The target was the ClpB protein from Betaproteobacteria.

Target sequence: MQLDVSDAALELVGKVGYDPVFGARPLKRAIQQEIENPLAKLILAGAFGPKDEIRVHIREGKFVFDQGTSKT

Starting binder sequence: SNEEEEEDEEIEKEVRRSLDGLEKEFDKVIAKGGDPAKIKKLKRKSISILNKAAPKLKRKTFLRLLKKILKIRIKVLAKLLQ

The two are predicted to dock like this:
């Protein structure tokens, strides 16, 4: 399984986690809540297989996960 | 300056080596059944490694290392679920 994170998605996660007031605690939470938890649900639902490339990107201010290669 | 860029690059190299080692630690734990407590500790370690280095890093370097952490974390997630 391969991961491709768009620059926009990376910036959004990093913006939350690079807050000098709150330290690294928001980063841990952002990774878990915004990326890992939604992706776990998709993997368990069968949306991605072991050979798939997963793209993480932003649409309308939200994290979106899709397959990098179409299998039509 | 050149000295700041050279220090940033050296710290990035050290962090990347630590993250490579951490990825191997994840693989070992997964091979032995993926103990949830050990996985949780390694997840915290990934953030701690970046957080300790962050005050010395330029923003673009921080984001590159964050990307590496995300790639490691997602590979681990996939292995644990599959």
């Amino acid at each position: 399984m391969q991961l491709d994170v768009s620059d926009a998605a990376l910036e959004l996660v990093g913006k939350v986690g690079y807050d000098p007031v709150f330290g690294a605690r928001p980063l841990k939470r952002a990774i878990q809540q915004e990326i890992e938890n939604p992706l776990a649900k998709l993997i368990l639902a069968g949306a991605f297989g072991p050979k798939d490339e997963i793209r993480v990107h932003i649409r309308e201010g939200k994290f979106v996960f899709d397959q990098g290669t179409s299998k039509t | 300056s050149n000295e700041e860029e050279e220090e940033d690059e050296e710290i990035e190299k050290e962090v990347r080596r630590s993250l490579d080692g951490l990825e191997k630690e994840f693989d070992k734990v997964i091979a032995k059944g993926g103990d949830p407590a050990k996985i949780k500790k390694l997840k915290r370690k990934s953030i701690s490694i970046l957080n300790k280095a962050a005050p010395k890093l330029k923003r673009k370097t921080f984001l590159r290392l964050l990307k590496k952490i995300l790639k490691i974390r997602i590979k681990v997630l996939a292995k644990l679920l599959q």

Every structure and binding outcome described here was predicted computationally rather than measured.

The first variant combined the binder swaps E3→K, L57→M, L65→I and Q82→N. L57 had grazed target Y18 and Q82 target P50, while the other two had no lasting contact. The swaps appeared to leave predicted binding unchanged and were set aside. None of the new residues steadily engaged the target, which probably explains the indifference.

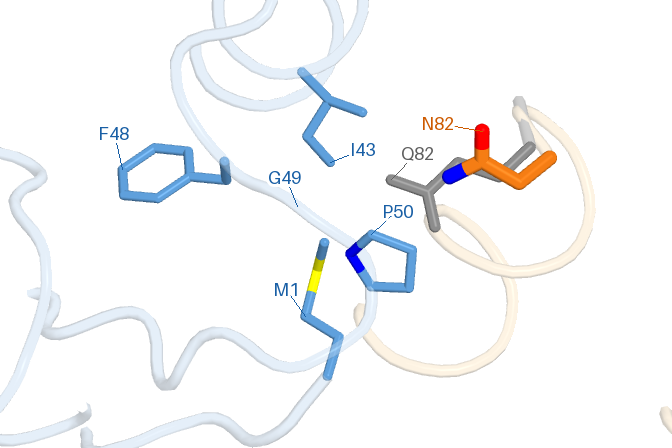
Q82→N beside target M1, I43 and P50, with the old side chain gray, the new one orange and target residues blue. Throughout, dashed lines are the polar contacts of just the one model drawn; a bond that most other predictions lack is treated as absent in the text.

R59→Q replaced an arginine on the binder's third helix that formed a salt bridge with target E11. Prediction placed it level with the starting design, which remained the lead. Glutamine found no steady partner, suggesting that the bridge contributed little.

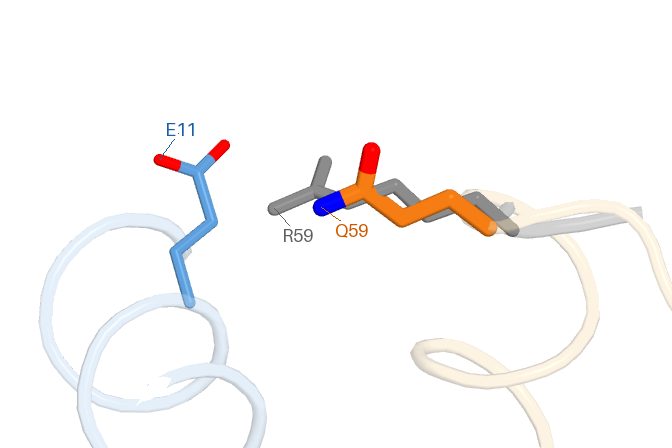
R59→Q beside target E11.

N51→A and F62→Y altered a second-helix residue resting on target A24 and a third-helix ring lying against target Y18. The binder was predicted to hold on more tightly, and this variant became the current lead. A51 still met target A24, while Y62 kept the ring contact, packed against target G14 and hydrogen-bonded to its backbone. Glycine leaves its backbone accessible, which may suit a hydroxyl, although neither swap was tested alone.

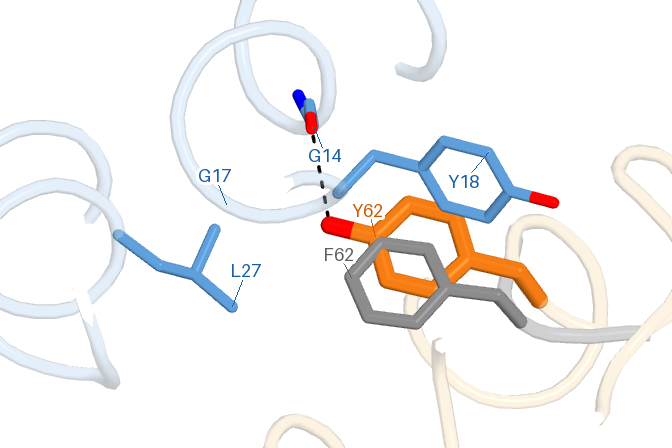
F62→Y near target G14, G17 and Y18.

Next came L57→M, L63→V, L66→V and K71→R. In the current lead, the backbone of loop residue L57 bonded to target Y18. On the third helix, L63 touched target L10 and E11, L66 target L10 and L27, and K71 target L3. The computed verdict was a loss. M57 disengaged, V63 kept only target L10, and V66 traded that partner for target V13. The shorter valines may have filled this largely hydrophobic surface less well.

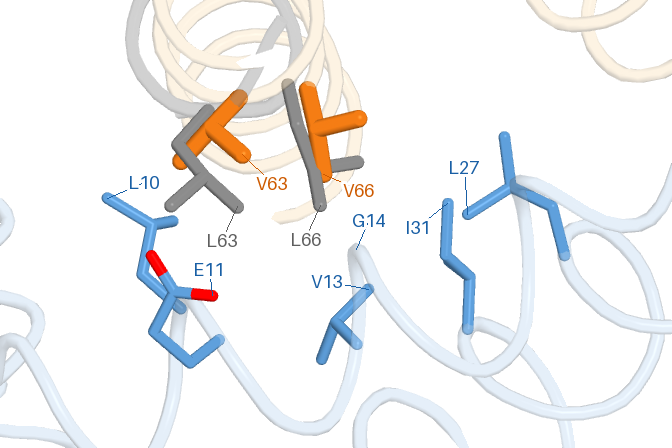
L66→V and L63→V near target L10, E11, V13 and L27.

L66→F and L77→N changed two third-helix leucines, the first against target L10 and L27, the second against target E36 and A40. The pair appeared to impair predicted binding severely, and no reliable binding position emerged. Crowding by the ring or the loss of nonpolar surface at position 77 could have been responsible.

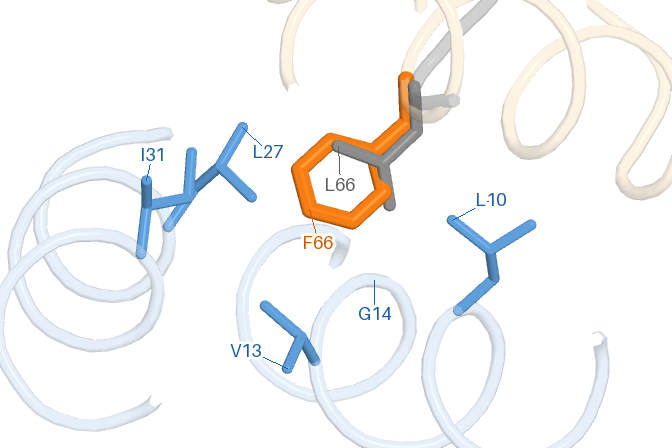
L66→F among target L10, V13, L27 and I31.

Another variant carried K58→N, L70→F, K71→H and L77→R. K58 had brushed target Y18, L70 lay among target V5, I31 and I35, K71 met target L3, and L77 met target E36 and A40. Modelling put it far below the current lead. The complex was too uncertain to assign contacts, but added bulk at 70 or charge at 77 plausibly disrupted the packing.

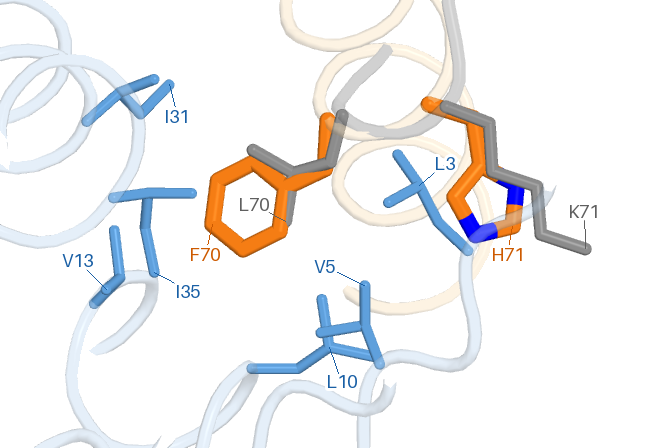
L70→F and K71→H near target L3, V5, I31 and I35.

Y62→I and L77→W replaced the tyrosine against target G14 and Y18 and the leucine against target E36 and A40. The binder was expected to hold on much more loosely than the current lead, and could not be placed with confidence. Isoleucine lacks both ring and hydroxyl, and tryptophan may have been too large, so either could have contributed.

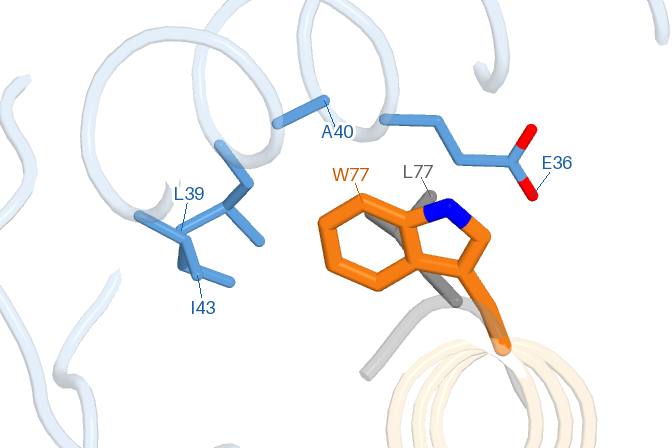
L77→W near target E36, L39, A40 and I43.

L57→D, L63→R, I74→Q and K75→E were tried together. L57 had bonded to target Y18, L63 touched target L10 and E11, I74 sat against target L3 and L39, and K75 skimmed target M1. The predicted result was a large loss. With no dependable arrangement to inspect, one could only infer a penalty for making three hydrophobic side chains charged or polar.

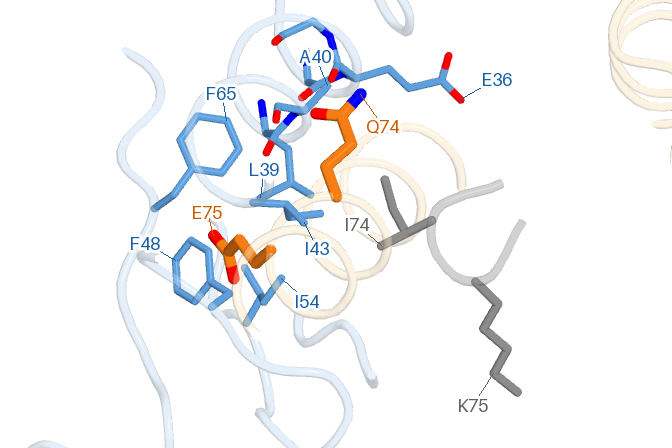
I74→Q and K75→E, overlaid on the earlier design's pose, with target I35, E36, L39 and I43.

R59→F returned to the arginine that bridged to target E11. It appeared to improve predicted binding and was carried forward. F59 lay against target E11, K15 and Y18, and its backbone bonded to that tyrosine. Binder Y62 also gained contact with target G17 and a bond to the backbone of target Y18. Since glutamine at 59 had made no difference, the gain probably came from the ring's packing rather than from removing the charge.

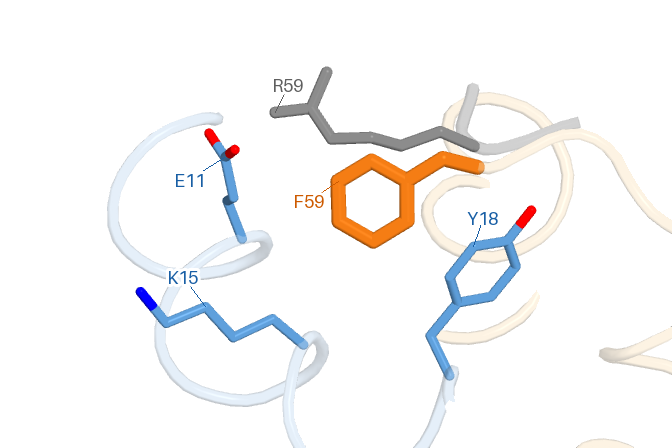
R59→F beside target E11, K15 and Y18.

Y62→F and R73→Y removed the hydroxyl that bonded to the target backbone at G14 and Y18, and the third-helix arginine paired with target E36. Prediction ranked the variant below the current lead. F62 kept its packing and Y73 touched target I31 and E36, but both hydrogen bonds and the arginine's salt bridge vanished. A new bridge from binder K43 to target E36 apparently did not compensate.

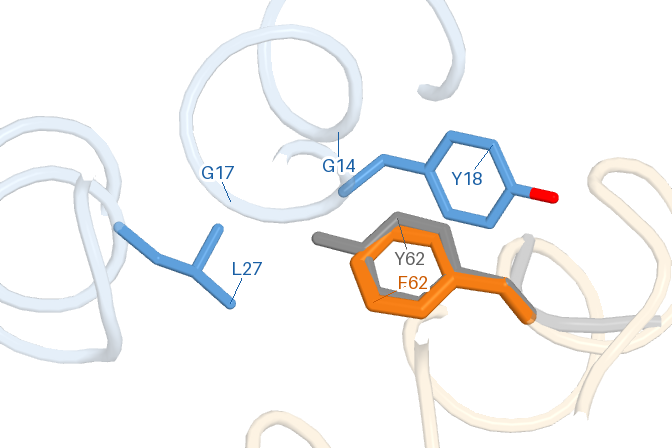
Y62→F near target G14, G17 and Y18.

I74→Q, now alone, changed the residue against target L3 and L39. The modelled binder held on about as tightly as the current lead, which was retained. Q74 touched target M1 and L3, while binder L77 took up target L39. This tolerance suggests that the glutamine alone did not explain its earlier variant's large loss.

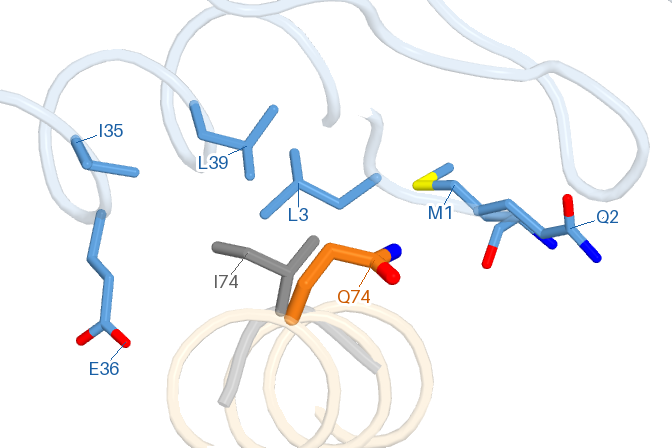
I74→Q near target M1, L3 and L39.

K40→E and R44→D, at second-helix positions without lasting contacts, accompanied I74→V and A78→V. I74 had touched target L3 and L39, and A78 target M1. The computed call was a gain, and all four swaps entered the lead. D44 formed a salt bridge with target K28, E40 grazed target Q32, and the valines kept the existing partners. Binder K43 also paired with target E36. Better charge matching is a plausible reason, though no swap was isolated.

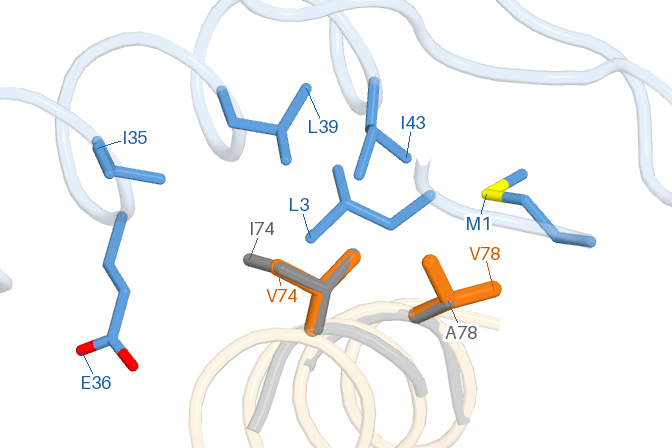
I74→V and A78→V near target M1, L3 and L39.

S18→A and G21→A altered first-helix residues that did not steadily touch the target. They appeared to have no effect on predicted binding and were not kept. The alanines likewise stayed out of the interface, which probably explains the result.

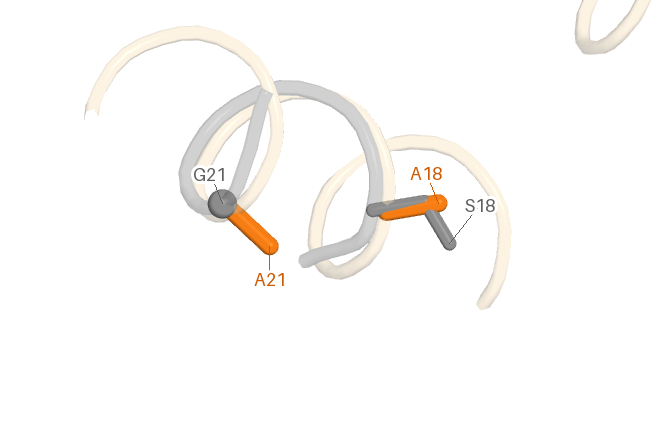
S18→A and G21→A, with no target residue near enough to draw.

E40→K, L50→I, Y62→L and L77→R followed. E40 and L50 had lightly touched target Q32 and L27 respectively, Y62 bonded to target G14 and Y18, and L77 covered target E36, L39 and A40. Modelling placed the variant far below the current lead. I50 changed little, but K40 brought positive charge near target K28, and L62 lost both hydrogen bonds. R77 bonded to target N37 yet packed only against target A40. Repulsion and lost contacts probably acted together.

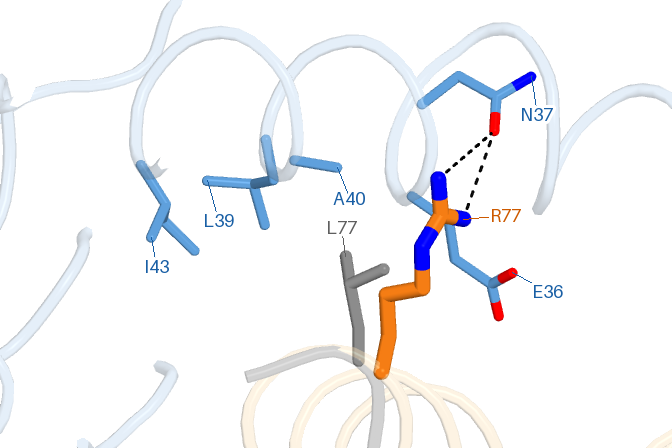
L77→R near target E36, N37, L39 and A40.

F59→L, L66→I, R73→E and V74→N all fell on the third helix. F59 had covered target E11, K15 and Y18, L66 met target L10, R73 paired with target E36, and V74 touched target L3 and L39. The predicted grip was far looser than the current lead's. I66 added target L27, but L59 retained only target Y18, N74 retained only target L3, and E73 faced the like charge of target E36. That repulsion, together with thinner packing, was the likely cause.

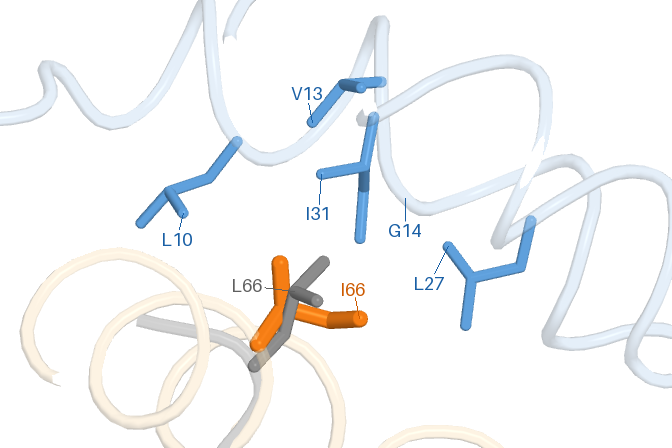
L66→I among target L10, V13 and L27.

E9→A and I49→V, both outside the interface, were combined with Y62→F and V74→I. Y62 had bonded to target G14 and Y18, and V74 touched target L3 and L39. The prediction was a loss. I74 kept the same partners, whereas F62 packed without hydrogen bonds and binder F59 lost target E11. This again implicated the missing hydroxyl without isolating it.

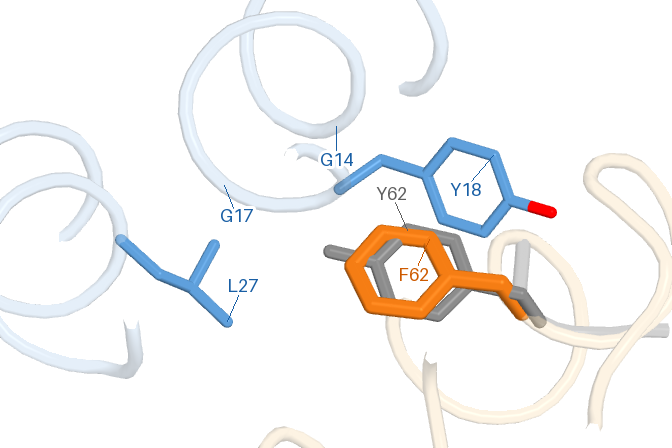
Y62→F with target G14, G17, Y18 and L27.

The best design overall carried K40→E, R44→D, N51→A, R59→F, F62→Y, I74→V and A78→V. It was predicted to bind far better than the starting design, with a confidently modelled interface.

Final binder sequence: SNEEEEEDEEIEKEVRRSLDGLEKEFDKVIAKGGDPAKIEKLKDKSISILAKAAPKLKFKTYLRLLKKILKIRVKVLVKLLQ

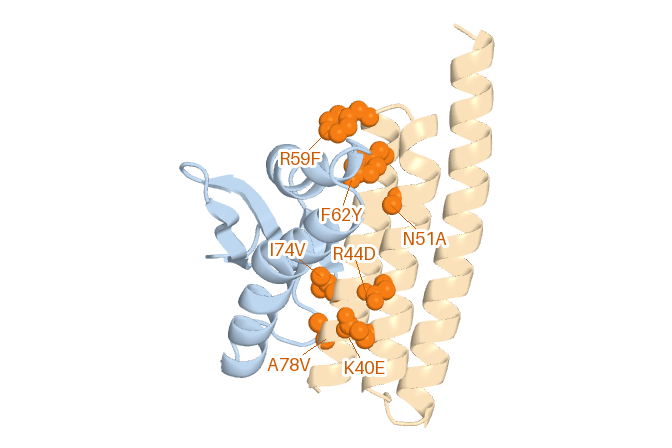
The whole final complex, with the target pale blue, the binder pale orange and side chains that differ from the start as orange spheres.

Against this target, the predictions favored a third helix whose nonpolar face, formed by L63, L66, L70, V74, L77, V78 and L81, covered target residues including L3, L10, I31, I35, L39 and I43. Near target Y18 they preferred two binder rings: phenylalanine at 59, the only gain traced to a single swap, and tyrosine at 62, whose hydroxyl reached the target backbone. They also favored complementary charges, with binder D44 facing target K28, and binder K43 and R73 facing target E36. Position 74 tolerated some variety. On the less direct evidence of combined swaps, the predictions argued against replacing binder Y62 or L77, resizing the leucines at 63, 66 and 70, or placing like charges beside target K28 and E36.